Side-chain replacements in a minibinder against chromophore lyase CpcS/CpeS

The site on the cyanobacterial chromophore lyase CpcS/CpeS is built mostly from β-strands, where aromatic and aliphatic side chains lie alongside polar and charged ones. The chemical problem for a 78-residue helical minibinder is to fit this mixed surface well enough to repay the cost of stripping water from it.

Target sequence: MNVTEFFQQSTGKWFSQRTHHHSTAQTPESGKSDIYIEWLENDAPTVVQLCQQQQVNPATALGGMQIRWEGFVAHSPDKQRGSTVVVAIADDTNPTQGRILQSNPDKTGSPVLAGHYTMGEDEALTLVTDIDSVSAEERIWFAGPNLRLRTRVLKTPEGVTTAAFYSEIRMGGAQ

Starting binder sequence: NKNEHFRRIVENFVFVAKLFKPIFREYLRERARSDMFEETMEILIGLLAKALRRIARMVGVSPEDTEEILKLVDQIRE

Predicted structure:
């Protein structure tokens, strides 16, 4: 499976349960969300705009995902929501890796986040993004067509500060 | 200590996997696919253990201590 096929397989509605472990927290944070993922063609306006903002040639874009979520964190009655766009950029020497452009999920309008992806032989997608001295690694794989697992790890020069696990089940009609 | 840090990560992941288990069982039952439950859960458990081994290396836990702590993953099968 290549990154384009992985993105296309990710489309649809998902029910996601998660836990976040923080090295400084006494208790983990848990939550649940509905996640909506749409495939974006490489010539979609959102894909082109994200490439332009990062001074990346849009002709190198493979496609993207529009990701929207809404859900709850434990001990909070307020529904949280957000959205992001993720775009895969081809590597001209290695088809199993490339760059990732991601719109910042922070509502303050921060700049586009840049990183890289690798498609492993185990068909896991690995995403690495760097923000200042913090490195985020996300690994995503399918346990079946309707069950997706995801881990996210934040690492600083001092070590791993956050680890999260997501189990996600495809929601959908009888079709 | 690094071992305790990793152990807490494993405990948290196991906890969420155990919460997910009955939801996934009901999901399959509603679709007349209860026959897939055990196989799919074993796939999930295997993938979770693989992911945790990677995290253990990033935390700096020895392979020996990693496997001892990963015995907690067996709780998902309970």
């Amino acid at each position: 499976m290549n990154v384009t096929e992985f993105f296309q397989q990710s489309t649809g509605k998902w029910f996601s349960q998660r836990t976040h472990h923080h090295s400084t927290a006494q208790t983990p944070e848990s939550g649940k969300s509905d996640i909506y993922i749409e495939w974006l063609e490489n010539d979609a306006p959102t894909v082109v705009q994200l490439c332009q903002q990062q001074q990346v040639n849009p002709a190198t874009a493979l496609g993207g995902m529009q990701i929207r979520w809404e859900g709850f964190v434990a001990h909070s009655p307020d529904k949280q929501r957000g959205s992001t766009v993720v775009v895969a950029i081809a590597d001209d020497t290695n088809p199993t890796q490339g760059r990732i452009l991601q719109s910042n999920p922070d509502k303050t309008g921060s700049p586009v986040l840049a990183g890289h992806y690798t498609m492993g032989e185990d068909e896991a997608l690995t995403l690495v993004t760097d923000i200042d001295s913090v490195s985020a690694e996300e690994r995503i794989w399918f346990a079946g067509p309707n069950l997706r697992l995801r881990t996210r790890v934040l690492k600083t020069p001092e070590g791993v500060t956050t680890a999260a696990f997501y189990s996600e089940i495809r929601m959908g009609g009888a079709q | 200590n690094k071992n305790e840090h990793f152990r807490r990560i494993v405990e948290n992941f196991v906890f969420v996997a155990k919460l997910f288990k009955p939801i996934f069982r009901e999901y399959l039952r509603e679709r007349a696919r209860s026959d897939m439950f055990e196989e799919t859960m074993e796939i999930l458990i295997g993938l979770l253990a693989k992911a945790l081994r990677r995290i253990a290396r990033m935390v700096g836990v020895s392979p020996e201590d990693t496997e001892e702590i990963l015995k907690l993953v067996d709780q998902i099968r309970e």

All structures here, and all judgments that binding rises, falls or holds, are computed rather than measured. Each design is made from the parent sequence, meaning the best so far, and is compared with it.

Design 1. Quick pass on I9W: it seems to hurt predicted binding. In the parent sequence, I9 on helix 1 rests against target H21 and A163. The tryptophan variant cannot be placed reliably, so its contacts are unknown, but an indole is probably too bulky for the space that isoleucine fills.

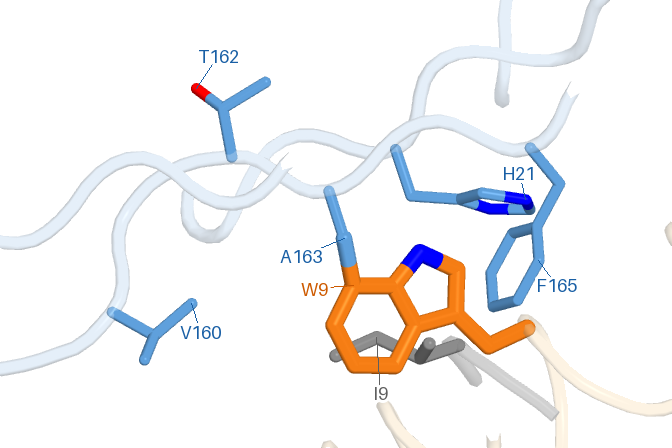
I9W near target H21, V160 and A163, with the old side chain in gray, the new one in orange and target residues in blue. Dashes in these pictures mark polar contacts in a single prediction; the text follows the consensus of the predictions, so the two can differ.

Design 2. Summary for F13K: a large predicted setback. F13, one turn further along helix 1, covers target A163, A164 and F165, and no dependable binding arrangement emerges with lysine. The likely cost is twofold: an aromatic ring is lost, and a charge arrives on a nonpolar patch.

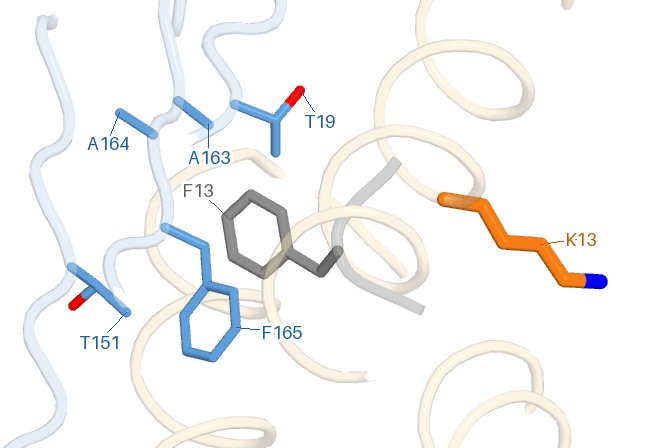
F13K, laid onto the pose of the parent sequence, near target A163, A164 and F165.

Design 3. If we introduce V59I, what we expect to see is steady binding. Valine and isoleucine at this helix 2 position both lean on target V160, so the extra carbon appears to be tolerated without adding anything useful. The parent sequence keeps V59.

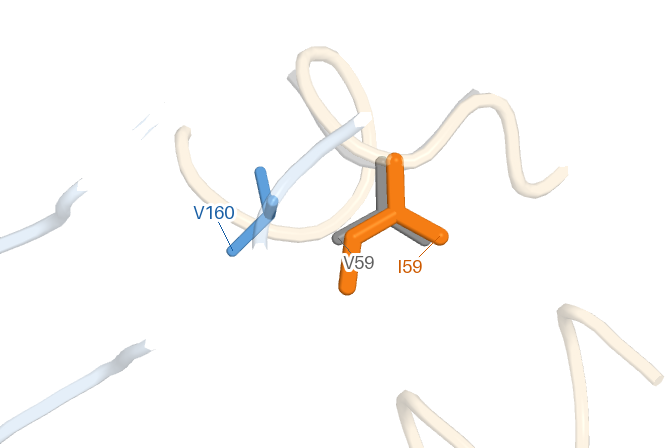
V59I beside target V160.

Design 4. The model says I9M/I43L weakens the interface with the target. Binder I9 normally meets target H21 and A163, while I43 on helix 2 meets target A143; the variant's placement is uncertain. Both replacements stay hydrophobic but give up β-branching, which suggests a problem of shape, though neither can be blamed individually.

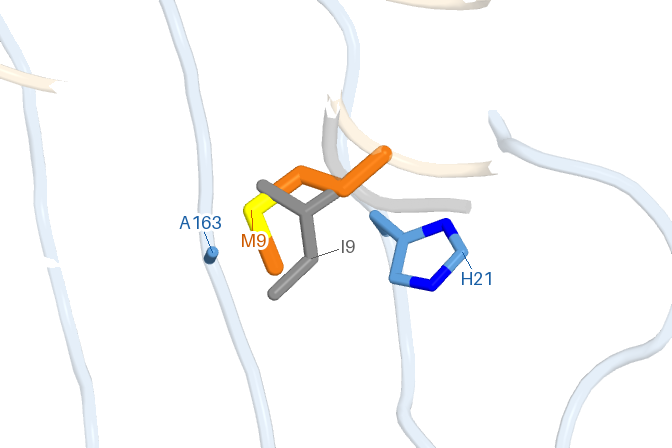
I9M with target H21 and A163.

Design 5. Quick pass on I43G: it seems binding-neutral in the prediction. Glycine gives up the contact that binder I43 makes with target A143 and finds no lasting substitute. Since the whole side chain can go, that contact probably contributes little. The parent sequence is unchanged.

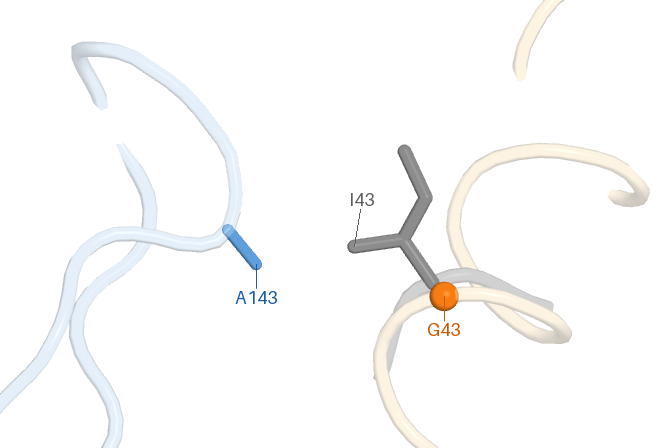
I43G beside target A143.

Design 6. Summary for A51Y: a computed setback. A51 on helix 2 sets its methyl group against target W141, and the tyrosine variant has no trustworthy bound structure. A small residue may be what lets the helix lie close to the target's indole, leaving no room for a phenol ring.

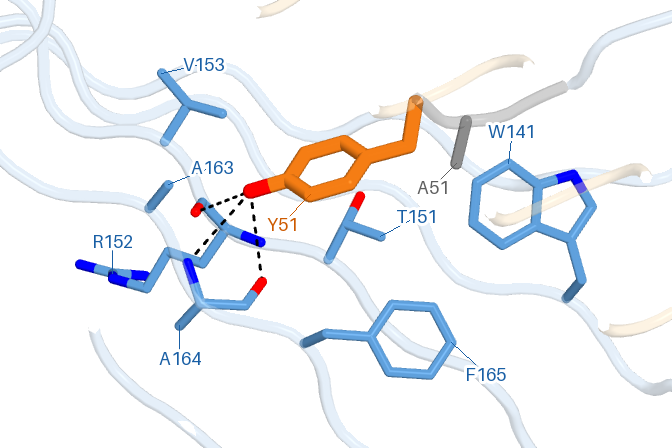
A51Y among target W141, T151, V153 and F165.

Design 7. If we introduce I9F/N12R, we expect much looser binding. On helix 1, I9 contacts target H21 and A163, while N12 hydrogen-bonds to target H21 and touches target P28. The variant does not dock convincingly. Two larger side chains could crowd this stretch, but their separate effects are unresolved.

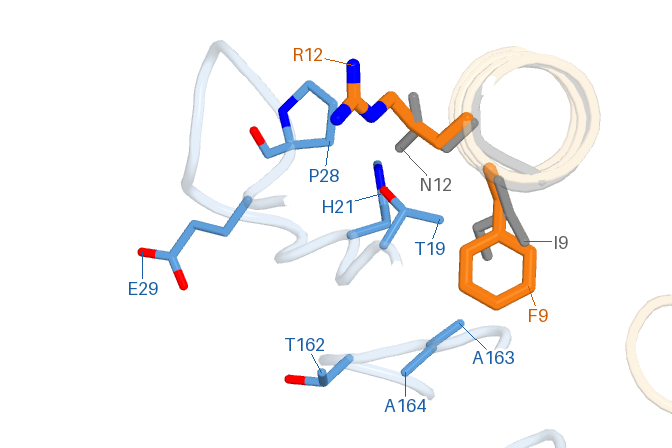
I9F/N12R, laid onto the pose of the parent sequence, near target H21, P28 and A163.

Design 8. The model says R31T/M58V greatly weakens the interface. R31 on helix 1 only grazes target G172, whereas M58 on helix 2 lies against target V153. No reliable complex shows what becomes of these contacts. Both new residues are shorter and less favorable in a helix, so either or both could be responsible.

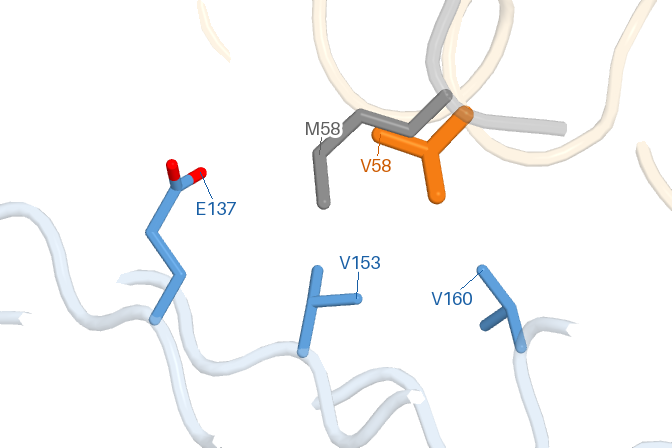
M58V with target E137, V153 and V160.

Design 9. Quick pass on N12A: it seems to help predicted binding a great deal. Binder position 12 loses its hydrogen bond to target H21 and keeps its contact with target P28, so its own contacts do not explain the gain. Alanine favors a helix more than asparagine does, and the old hydrogen bond may not have repaid the cost of desolvating the amide. N12A enters the parent sequence.

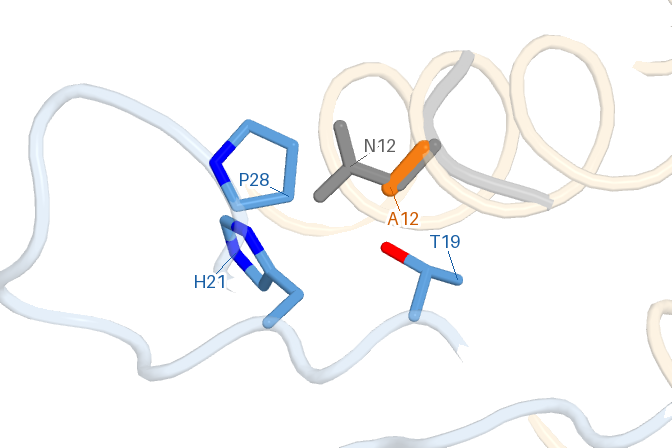
N12A with target T19, H21 and P28.

Design 10. Summary for H5D: a predicted setback. In the new parent sequence, H5 on helix 1 lies against target S23 and V160, having been on target H21 at the start. Aspartate loses both contacts and merely brushes target H21. A short, strongly hydrated carboxylate is probably a poor substitute for a ring next to valine.

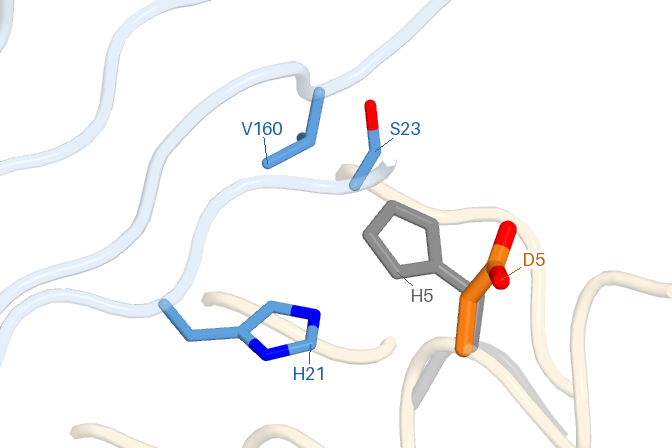
H5D near target H21, S23 and V160.

Design 11. If we introduce F13Y, the expected result is much looser binding. Binder F13 now touches target T19 as well as A163, A164 and F165, while the tyrosine variant cannot be positioned with confidence. The only addition is a hydroxyl, which suggests that the ring tip has no spare room or no suitable hydrogen-bond partner.

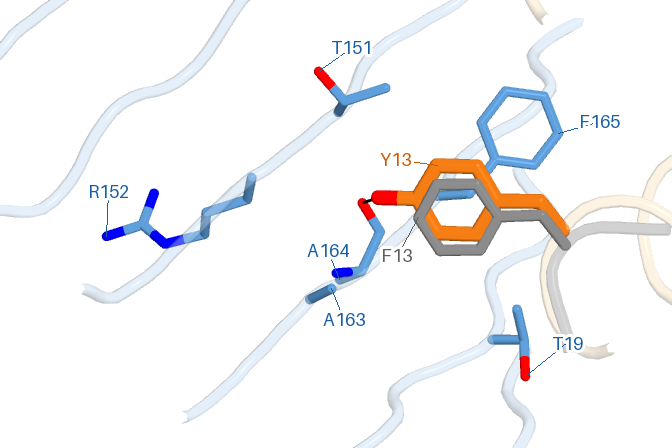
F13Y among target T19, T151, A163 and F165.

Design 12. The model says F13W sharply weakens the interface. Tryptophan keeps the contacts with target A163, A164 and F165 and trades target T19 for T151, while binder H5 loses target V160. The larger ring may be nudging helix 1 out of place. With lysine, tyrosine and tryptophan all far behind, this patch appears to select for both the size and the nonpolar character of phenylalanine.

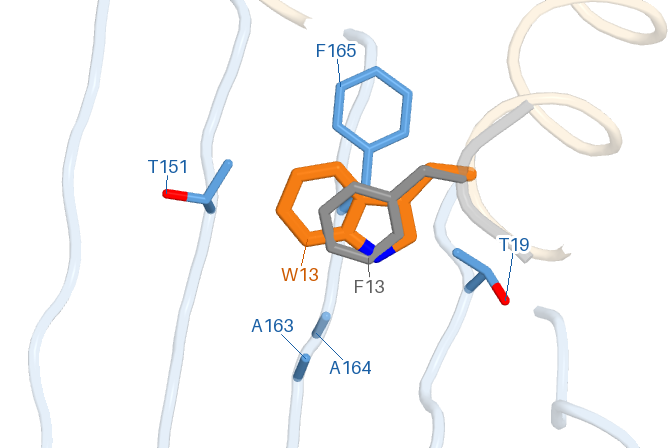
F13W among target T19, T151, A163, A164 and F165.

Design 13. Quick pass on L19F: it seems to hurt modelled binding. L19 on helix 1 hardly reaches target Q17, and phenylalanine makes fuller contact with it. That added contact does not account for the decline, although covering a polar amide with a nonpolar ring may cost more than it returns.

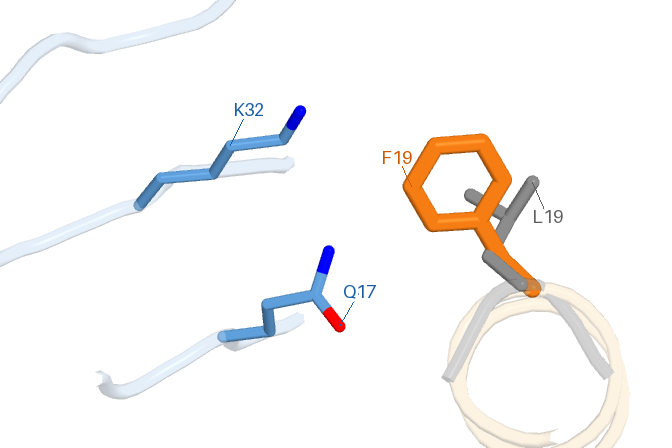
L19F near target Q17 and K32.

Design 14. Summary for L19F/A51L: a large computed setback. In the parent sequence, L19 skims target Q17 and A51 sits on target W141; the variant's binding geometry is unresolved. The pair fares worse than L19F alone, pointing to an added penalty from leucine in this combination. As with A51Y, crowding is a plausible cause.

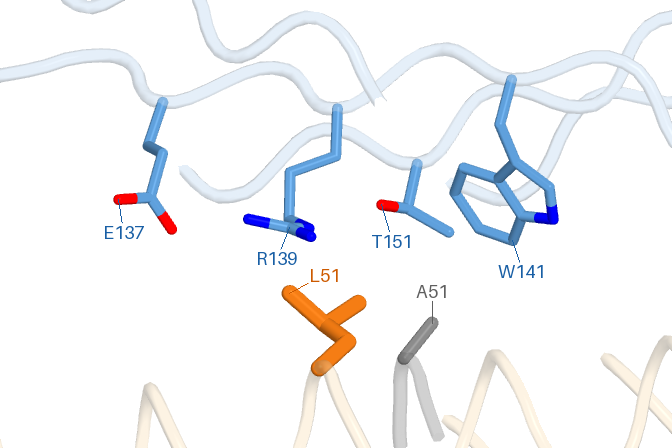
A51L among target E137, R139, W141 and T151.

Design 15. If we introduce M58Y, we expect looser binding. Binder M58 contacts target V153. Tyrosine leaves that partner, hydrogen-bonds to target E137 and lies against target K155 and V160. The new contacts, partly polar and in competition with water, apparently fail to make up for the fit of flexible methionine against valine.

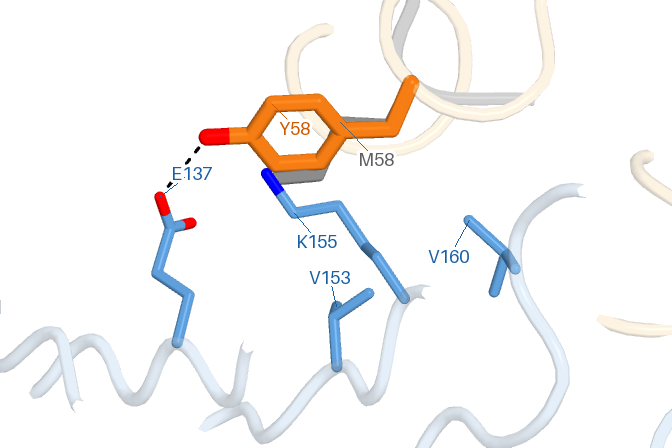
M58Y with target E137, V153, K155 and V160.

Design 16. The model says F15L strengthens the interface with the target. Binder F15, on helix 1, has no persistent target contact, and leucine only just reaches target P28. So faint a touch hardly explains the improvement; leucine's greater preference for a helix may contribute. F15L joins N12A in the parent sequence.

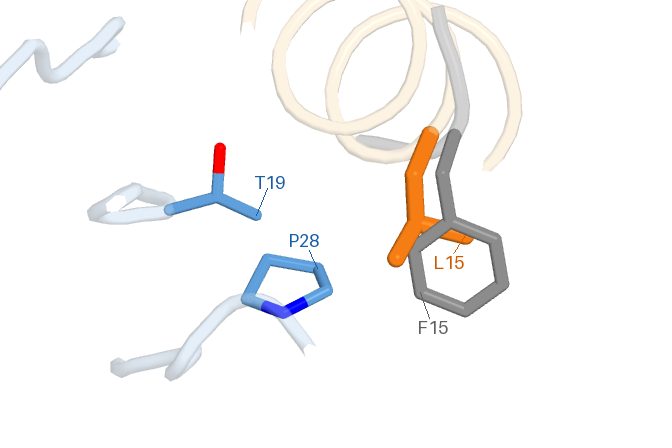
Binder F15L near target T19 and P28.

Design 17. Quick pass on A17L/L47E: it seems to help predicted binding greatly. On helix 1, A17 scarcely reaches target F165, whereas leucine settles against the ring, plausibly filling a gap. On helix 2, L47 contacts target W141, A143 and L149; glutamate lets go of A143, keeps the other two and adds a hydrogen bond to W141, whose indole NH is a natural donor for a carboxylate. Elsewhere, binder I23 gains contact with target F15, binder Y27 and I43 draw away from target N146 and A143 respectively, and binder K50 loses its salt bridge to target D122. The gain cannot be divided between the replacements, and both enter the parent sequence.

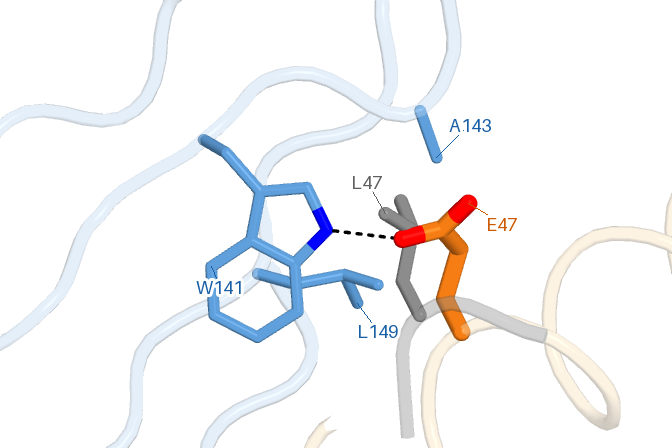
L47E with target W141, A143 and L149.

Design 18. Summary for I43F: a neutral change in the prediction. Binder I43 now only brushes target A143. Phenylalanine restores a fuller contact, but binder E47 loses its packing against target W141. The effects may cancel, or, as I43G suggests, this position may simply matter little. The parent sequence keeps I43.

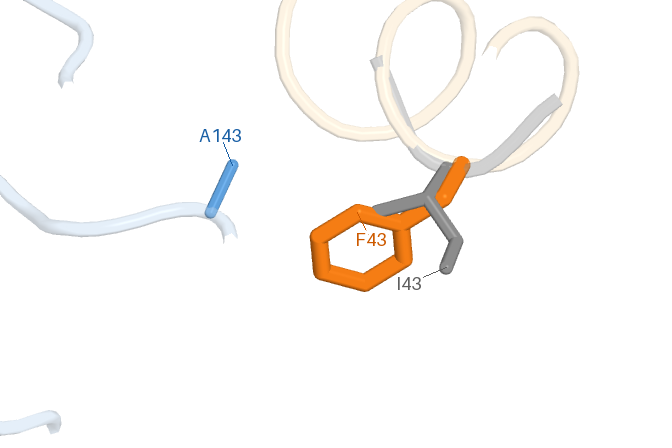
I43F beside target A143.

The best design overall is design 17, which carries N12A/F15L/A17L/L47E. Its predicted binding is far better than that of the starting sequence, and its interface is modelled with confidence.

Final binder sequence: NKNEHFRRIVEAFVLVLKLFKPIFREYLRERARSDMFEETMEILIGELAKALRRIARMVGVSPEDTEEILKLVDQIRE

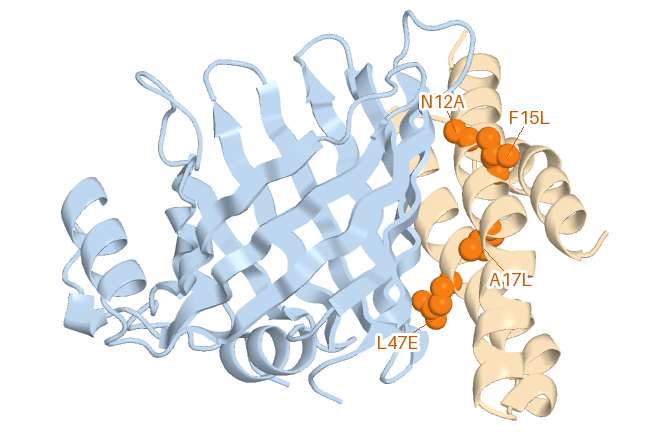
The whole final complex, with the target in pale blue, the binder in pale orange and the side chains of N12A/F15L/A17L/L47E as orange spheres.

The predictions favor a closely fitted, mostly nonpolar face on two helices. On helix 1, they favor phenylalanine at position 13 over target A163, A164 and F165, supported by isoleucine at 9, histidine at 5 and alanine at 12, with leucine at the peripheral position 15. On helix 2, they favor alanine at 51 against target W141 and methionine at 58 against target V153. Leucine at 17 and glutamate at 47 are favored as a pair, one reaching target F165 and the other hydrogen-bonding to target W141. Binder position 59 accepts valine or isoleucine, and position 43 tolerates both glycine and phenylalanine.

Other parts of the modelled interface are untested by replacement. Binder F20, F24 and Y27 form an aromatic row around target I169, binder V16 and L48 flank target F165, binder L44 and I55 meet target L149 and V153 respectively, and binder R54 forms a salt bridge with target E137.

The predictions argue against charge, a hydroxyl or a larger ring at binder position 13, bulky residues at 9 and 51, aspartate at 5, phenylalanine at 19 and tyrosine at 58. On this surface, they appear to reward a side chain's fit and suitability for a helix more consistently than an extra contact or hydrogen bond.